Scientist: The target is a bacterial GatB/YqeY domain-containing protein: MSIKAELASELRAAMLARDVWRRDVVRQIETEVTRRITAPGFVGEADDALYTQVIASYVKKMSKARDEYAGLGERGSAMAEKLGFEVEYLSRWLPKTLSETETVSLVRAAIAELGADDPKSAGRVIGHLMQSHRDELDGALVGRLVREELGAG

The starting minibinder is: SEEEKIRRRFEEIAREKEEDHREFLEDLKKEGKLSPEEEEFLNKELRELMEDLDKIEKEQLEEVRQ

Folding the sequences together gives this model.
């Protein structure tokens, strides 16, 4: 089943259940897809590749916005919660990256393999990991974990 | 023209959404799952979607006129 068909099914279910958050995010994705396929010069179809691009772009923006609202404390908590839902819900249509636990394991293995024992080696370790595992790693998480491992030691 | 192509694309999109909506309501009626209040709610959702489409169409037409 295509992503377009899955989202259509999700929207119908959300409307019946009066699930406002799910309805809202699905409509946002469809609106952005519509903007892309109607733009002057667009050629092609609203295929799974386009939907994945739109969803990935939206998730990236909403993850950043969620963190900003969370930084406002109680005043931003309702919006941060809604955006957190959207990010988690949409992740089902995105390539999965390794968990933090799985990522730590790879970081430690790379540090051991490269013989890295000082914080100045962070870039070398990060570069090695992203070269070997780019499709399954979150670069921001890798950067944080590498620095923590090298700084802790 | 570019304007006519844009209008055609939006007409096709709108028709598809209206047809999907009609089929959805018909399926619910056959299953006995559609009250008049639920139908009015779902029709309101379609109107909001059509308003969004009109807005995007106007933006696209304005862009090509420049």
């Amino acid at each position: 089943m295509s992503i377009k068909a899955e989202l259509a099914s999700e929207l119908r279910a959300a409307m019946l259940a009066r699930d406002v958050w799910r309805r809202d995010v699905v409509r946002q994705i469809e609106t952005e897809v519509t903007r892309r396929i109607t733009a002057p010069g667009f050629v092609g179809e609203a295929d799974d590749a386009l939907y994945t691009q739109v969803i990935a772009s939206y998730v990236k923006k909403m993850s950043k916005a969620r963190d900003e609202y969370a930084g406002l404390g109680e005043r931003g908590s309702a919006m941060a919660e809604k955006l957190g839902f959207e990010v988690e819900y949409l992740s089902r249509w995105l390539p999965k990256t390794l968990s933090e636990t799985e990522t730590v394991s790879l970081v430690r293995a790379a540090i051991a393999e490269l013989g890295a024992d000082d914080p100045k080696s962070a870039g070398r370790v990060i570069g090695h990991l992203m070269q070997s595992h780019r499709d399954e790693l979150d670069g921001a998480l890798v950067g944080r974990l590498v620095r923590e491992e090298l700084g802790a030691g | 023209s570019e304007e006519e192509k844009i209008r055609r694309r939006f007409e096709e999109i709108a028709r598809e959404k209206e047809e999907d909506h009609r089929e959805f309501l018909e399926d619910l009626k056959k299953e006995g799952k559609l009250s008049p209040e639920e139908e009015e709610f779902l029709n309101k959702e379609l109107r909001e979607l059509m308003e969004d489409l009109d807005k995007i169409e106007k933006e696209q037409l304005e862009e090509v006129r420049q």

How does it sit?

Colleague: The structures and binding changes here are all computed, with no measurement to confirm them. Two binder helices lie against the target. The binder's Phe24, Leu28, Phe41 and Leu42 cover the patch around target Met15 and Leu16, while its Phe10 and Ile56 meet the stretch from target Thr34 to Thr38. Acidic binder side chains pair with target Lys4, Arg23, Arg27 and Arg35.

Scientist: True or false: in the binder, glutamate in place of Arg9 with glycine in place of Ile56 would favor binding.

Colleague: False; predicted binding is far worse. Arg9 only grazes target Ile37, but Ile56 rests on target Thr34 and Arg35, and the mutant has no reliable pose. Glycine removes that side chain and may loosen the helix, though either edit could be responsible.

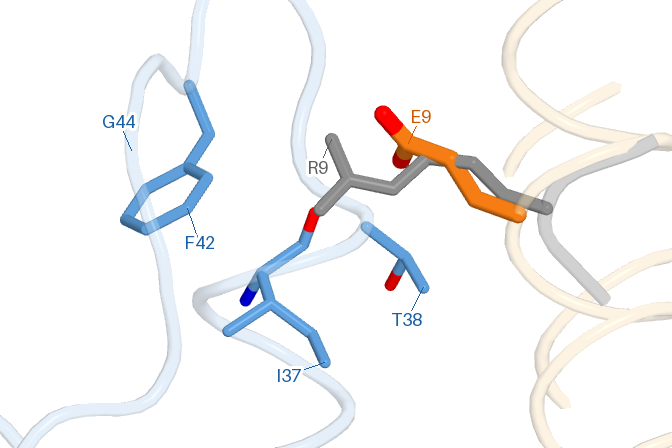
Glutamate in place of Arg9, overlaid on the earlier pose near target Ile37 and Thr38, with the old side chain gray, the new orange and target residues blue. Here and below, any dashes link polar atoms that lie close in one sampled model; a bond that most other predictions lack is treated as absent in the text.

Scientist: Does tyrosine in place of Asp20, with lysine in place of Leu42, reduce affinity?

Colleague: Yes, predicted affinity drops sharply. Asp20 has a backbone hydrogen bond with target Arg12, and Leu42 touches target Met15. The mutant cannot be placed with confidence. A charge against greasy methionine may be costly, but the tyrosine could also contribute.

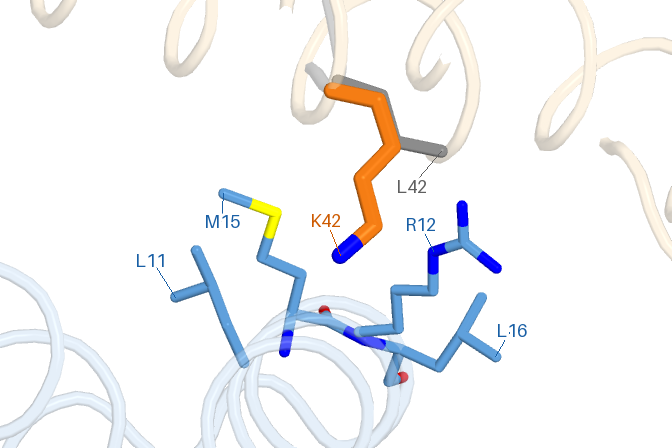
Lysine in place of Leu42, overlaid on the earlier pose near target Met15 and Leu16.

Scientist: Should I expect phenylalanine in place of Arg9 to boost binding?

Colleague: No, expect a decline. Arginine hardly reaches target Ile37, yet the mutant lacks a dependable pose. That faint contact doesn't explain the loss.

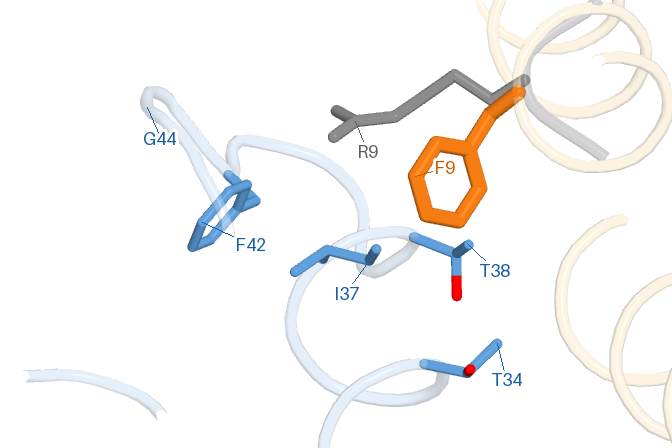
Phenylalanine in place of Arg9, overlaid on the earlier pose near target Ile37 and Thr38.

Scientist: True or false: glutamate in place of Phe41 with isoleucine in place of Gln60 would favor binding.

Colleague: False; the prediction strongly disfavors it. Phe41 lies against target Met15 and Arg18, while Gln60 skims target Arg35 and Thr38 through Pro40. No convincing pose remains. Losing the aromatic cover on methionine is a plausible cause, though it isn't isolated.

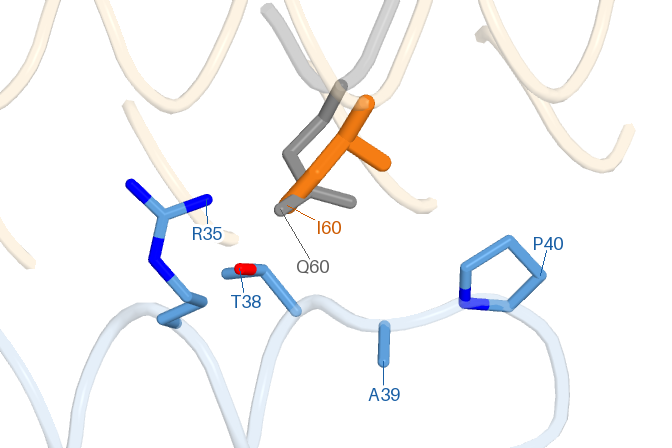
Isoleucine in place of Gln60, near target Arg35, Thr38, Ala39 and Pro40.

Scientist: Does methionine in place of Ile56 reduce affinity?

Colleague: No, predicted affinity stays about the same. Methionine keeps contact with target Arg35 but not Thr34, and binder Glu45 gains packing against target Arg27. Another hydrophobic chain seems tolerated, but the starting design remains the running best.

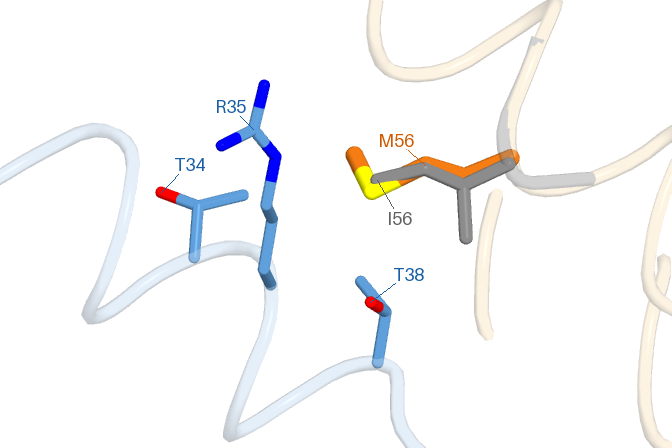
Methionine in place of Ile56 near target Thr34 and Arg35, with the old binder overlaid on the new pose.

Scientist: Should I expect tyrosine in place of Phe24 to boost binding?

Colleague: No, expect weaker binding. Phenylalanine sits against target Arg12 and Leu16, whereas the mutant's placement is uncertain. Perhaps the added hydroxyl is poorly accommodated beside leucine and arginine's hydrocarbon stem.

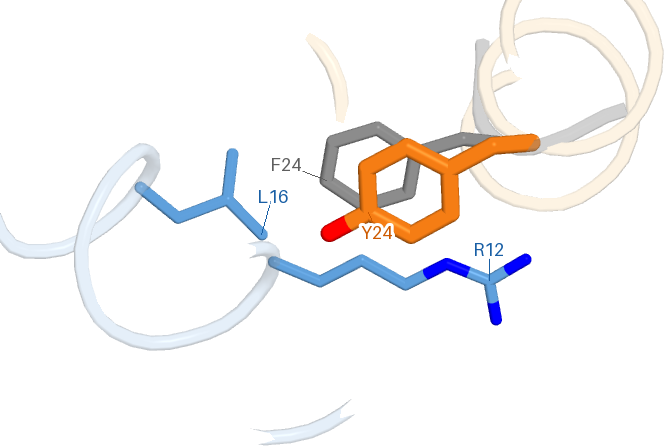
Tyrosine in place of Phe24, near target Arg12 and Leu16.

Scientist: True or false: tryptophan in place of Phe24 would favor binding.

Colleague: True, by a large predicted margin. Tryptophan keeps target Arg12 and Leu16 and also reaches Met15, so its broader ring probably covers this patch more fully. Binder Leu49 now meets target Arg27, although binder Leu28 leaves target Leu16 and binder Glu45 loses its salt bridge to Arg27. This mutant becomes the running best, carrying Trp24 forward.

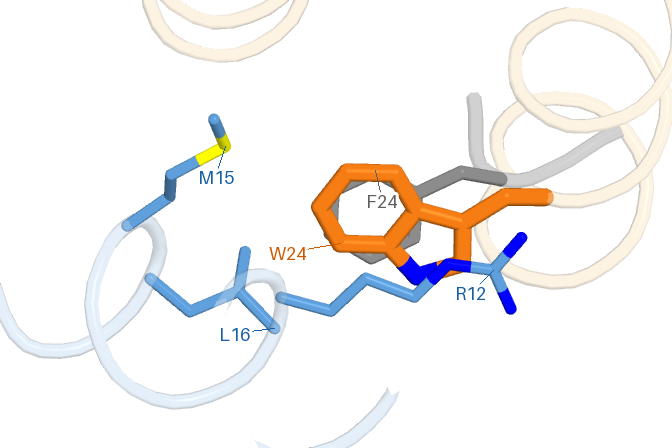
Tryptophan in place of Phe24, near target Arg12, Met15 and Leu16.

Scientist: Does tryptophan in place of Glu38 reduce affinity?

Colleague: Yes, modelled affinity falls steeply. In the running best, Glu38 touches target Leu16 and forms a salt bridge with target Arg18. Tryptophan contacts both but cannot pair charges, and binder Phe41 loses target Met15. The bulk may disturb neighboring packing.

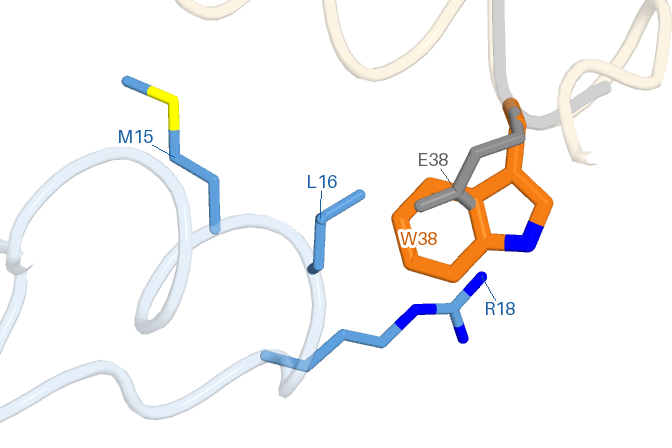
Tryptophan in place of Glu38, near target Met15, Leu16 and Arg18.

Scientist: Should I expect a boost from tyrosine in place of Trp24 with arginine in place of Ile56?

Colleague: No, expect a large decline. The pose shifts, and position 24 trades target Leu16 for Leu11. Arg56 hydrogen-bonds to target Thr38 and the Arg35 backbone, but gives up Thr31 and Thr34 and brings a like charge close to Arg35. Despite new contacts elsewhere, binder Glu45 loses its bridge to target Arg23. Both the smaller ring and the repulsion may matter.

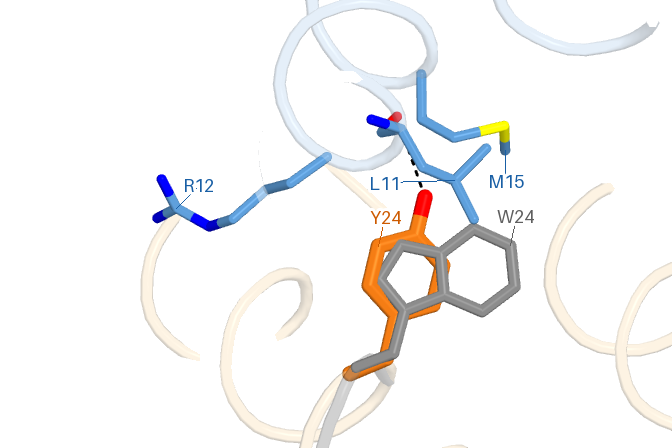
Tyrosine in place of Trp24 near target Leu11, Arg12 and Met15, with the old binder overlaid on the new pose.

Scientist: True or false: glycine in place of Glu38 would favor binding.

Colleague: False; computed binding is essentially unaffected, so Glu38 stays. Glycine lets go of target Leu16 and Arg18, but binder Glu37 takes over the salt bridge. That may compensate, and it is a gain the tryptophan mutant at this position lacks.

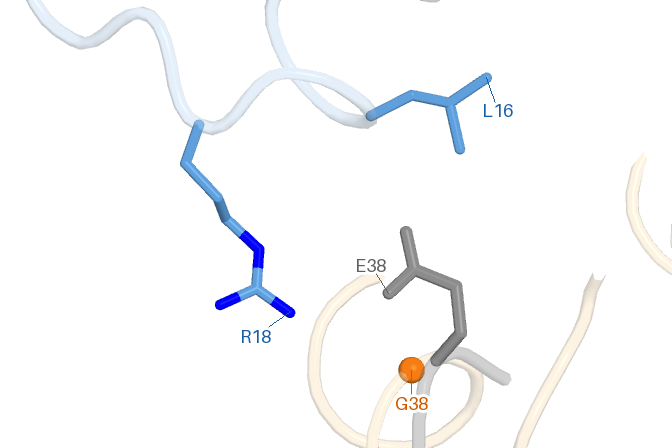
Glycine in place of Glu38, near target Leu16 and Arg18.

Scientist: Does lysine in place of Arg9, with leucine in place of Ile56, reduce affinity?

Colleague: No, it raises predicted affinity. Where arginine merely brushes the target, Lys9 hydrogen-bonds to the Ile37 backbone and rests on Thr38. Leu56 keeps target Thr34 and Arg35 while dropping Thr31. Binder Ile13 gains target Ile37, and binder Gln60 bonds to the target's Arg35 backbone. This end seems better seated, though neither edit earns sole credit. Both join Trp24 in the running best.

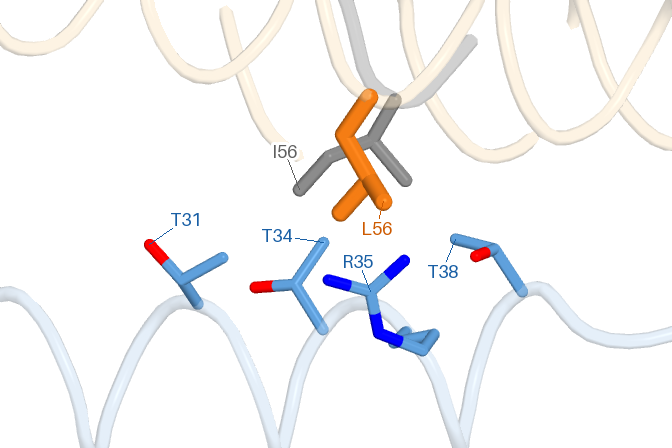
Leucine in place of Ile56, near target Thr31, Thr34, Arg35 and Thr38.

Scientist: Should I expect valine in place of Glu2, with tyrosine in place of Leu49, to boost binding?

Colleague: No, expect no real change. Valine firms up a glancing contact with target Pro40, while tyrosine largely loses leucine's contact with target Arg27. The effects may cancel or both be small, and neither edit is kept.

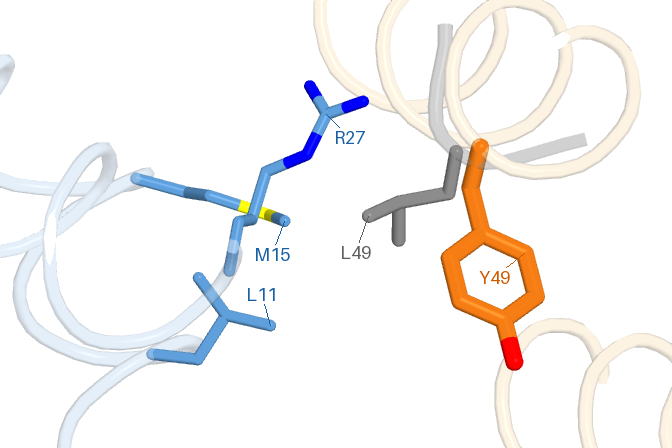
Tyrosine in place of Leu49, near target Leu11, Met15 and Arg27.

Scientist: True or false: leucine in place of Phe10 with phenylalanine in place of Leu42 would favor binding.

Colleague: False; predicted binding is much weaker. Position 10 still meets target Thr38, and position 42 still meets target Met15 and Leu16. However, binder Glu38 loses its bridge to target Arg18, and binder Leu49 leaves target Arg27. The altered shapes may unsettle the wider fit, but the contacts don't say which edit is responsible.

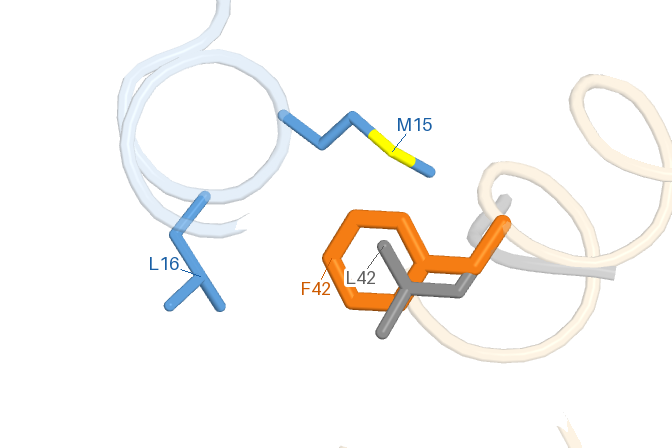
Phenylalanine in place of Leu42, near target Met15 and Leu16.

Scientist: Does phenylalanine in place of Leu49, with tyrosine in place of Gln60, reduce affinity?

Colleague: Yes, a large reduction is predicted. Unlike leucine, Phe49 scarcely reaches target Arg27. Tyr60 keeps the bond to the target's Arg35 backbone but swaps a hydrogen bond to Thr38 for packing along Thr38, Ala39 and Pro40. Since the earlier pair tolerates a ring at 49, the change at 60 is suspect, though unproven.

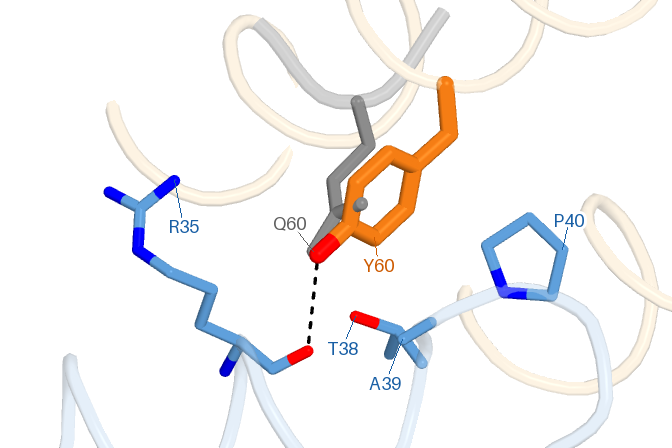
Tyrosine in place of Gln60, near target Arg35, Thr38, Ala39 and Pro40.

Scientist: Should I expect glutamate in place of Lys5 to boost binding?

Colleague: No, expect about the same. Lysine has no lasting target contact, whereas glutamate touches target Pro40 and hydrogen-bonds to the Gly41 backbone. Binder Glu2 and Ile6 also reach that proline. Extra contacts on this loop apparently add little, and Lys5 stays.

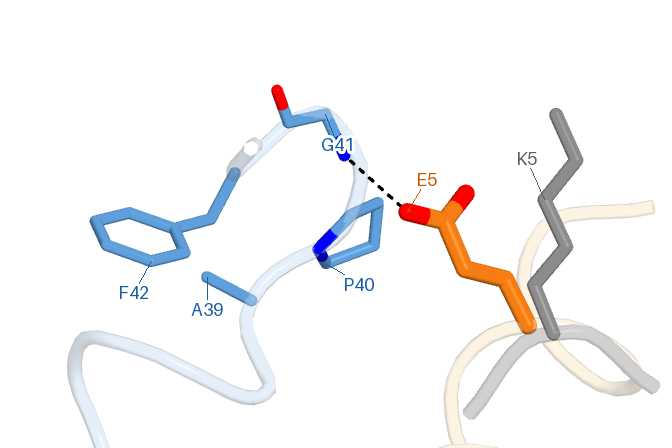
Glutamate in place of Lys5, near target Pro40 and Gly41.

Scientist: True or false: isoleucine in place of Phe10 with methionine in place of Ile13 would favor binding.

Colleague: False; modelled binding is about level, and neither is kept. Ile10 retains target Thr38, and Met13 adds target Thr34 to Ile37. Binder Leu49 gains target Leu11 and Met15, while binder Lys9 trades its hydrogen bond to Ile37 for packing. The gains may just offset that bond.

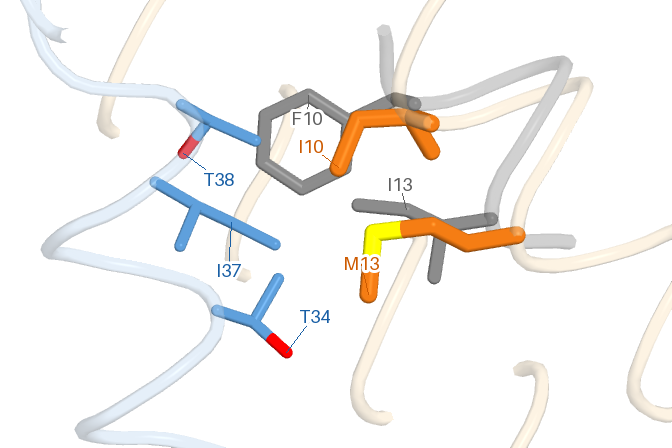
Methionine in place of Ile13 and isoleucine in place of Phe10, near target Thr34, Ile37 and Thr38.

Scientist: Does histidine in place of Lys9 reduce affinity?

Colleague: No, it leaves predicted affinity roughly as is. Histidine lies against target Ile37 and Thr38 without lysine's hydrogen bond, and binder Ile13 loses Ile37. That bond seems replaceable, but the running best keeps Lys9.

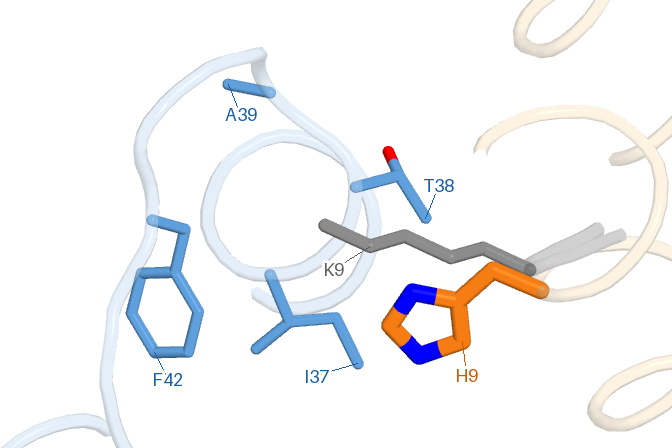
Histidine in place of Lys9, near target Ile37 and Thr38.

Scientist: Should I expect isoleucine in place of Trp24, with valine in place of Glu48, to boost binding?

Colleague: No, expect a decline. Isoleucine only grazes target Ala8 and Leu11, abandoning tryptophan's patch, and valine forfeits the salt bridge to target Arg27. The binder shifts, gaining polar contacts through its Lys9 and Lys17, but its Phe41 loses target Arg18 and its Glu45 loses target Met15 and Arg23. Either edit could drive this.

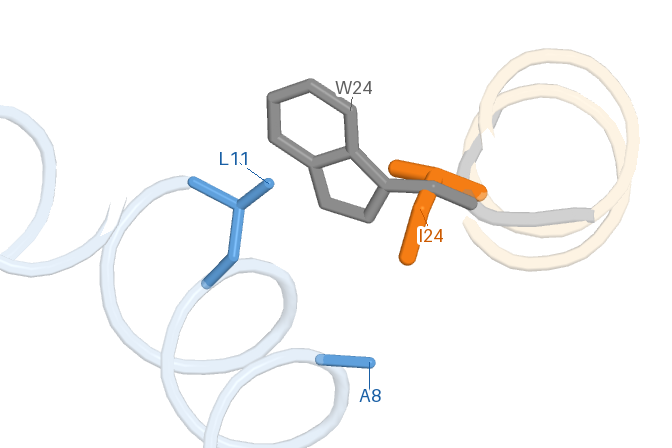
Isoleucine in place of Trp24 near target Ala8 and Leu11, with the old binder overlaid on the new pose.

Scientist: Which design comes out best overall?

Colleague: The one carrying Lys9, Trp24 and Leu56, which has a confidently modelled interface and is predicted to bind far better than the start: SEEEKIRRKFEEIAREKEEDHREWLEDLKKEGKLSPEEEEFLNKELRELMEDLDKLEKEQLEEVRQ

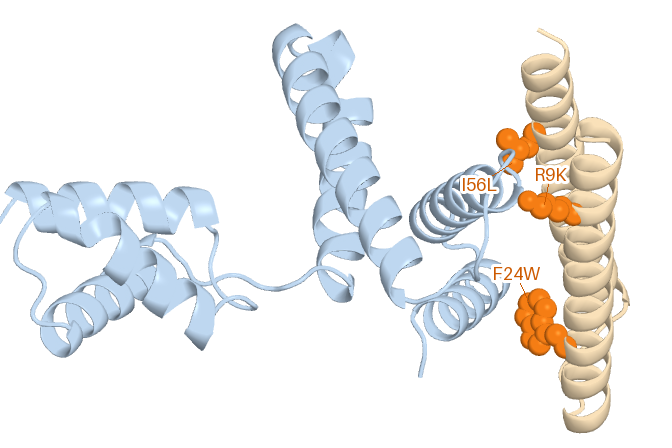
The whole final complex, with the target pale blue, the binder pale orange and the side chains that differ from the start as orange spheres.

Scientist: So what does this target want from a binder?

Colleague: The predictions favor tryptophan at binder position 24, spanning target Arg12, Met15 and Leu16, with binder Phe41 and Leu42 completing the hydrophobic cover. The favored design also meets the target's positive charges with acids at 16, 38, 45, 48, 52 and 59, though Glu38 appears dispensable when a neighbor substitutes. Along target Thr34 to Thr38, hydrophobic side chains suit binder positions 10, 13 and 56, with lysine or histidine at 9 and a hydrogen-bonding glutamine at 60.

The predictions disfavor tyrosine at 24, phenylalanine at 9 and tryptophan at 38. Less certainly, because the evidence comes from paired edits, they argue against charges at 41 or 42, a ring at 42, glycine or arginine at 56, and replacing Gln60. Extra contacts with the target's Pro40 loop bring no clear predicted benefit.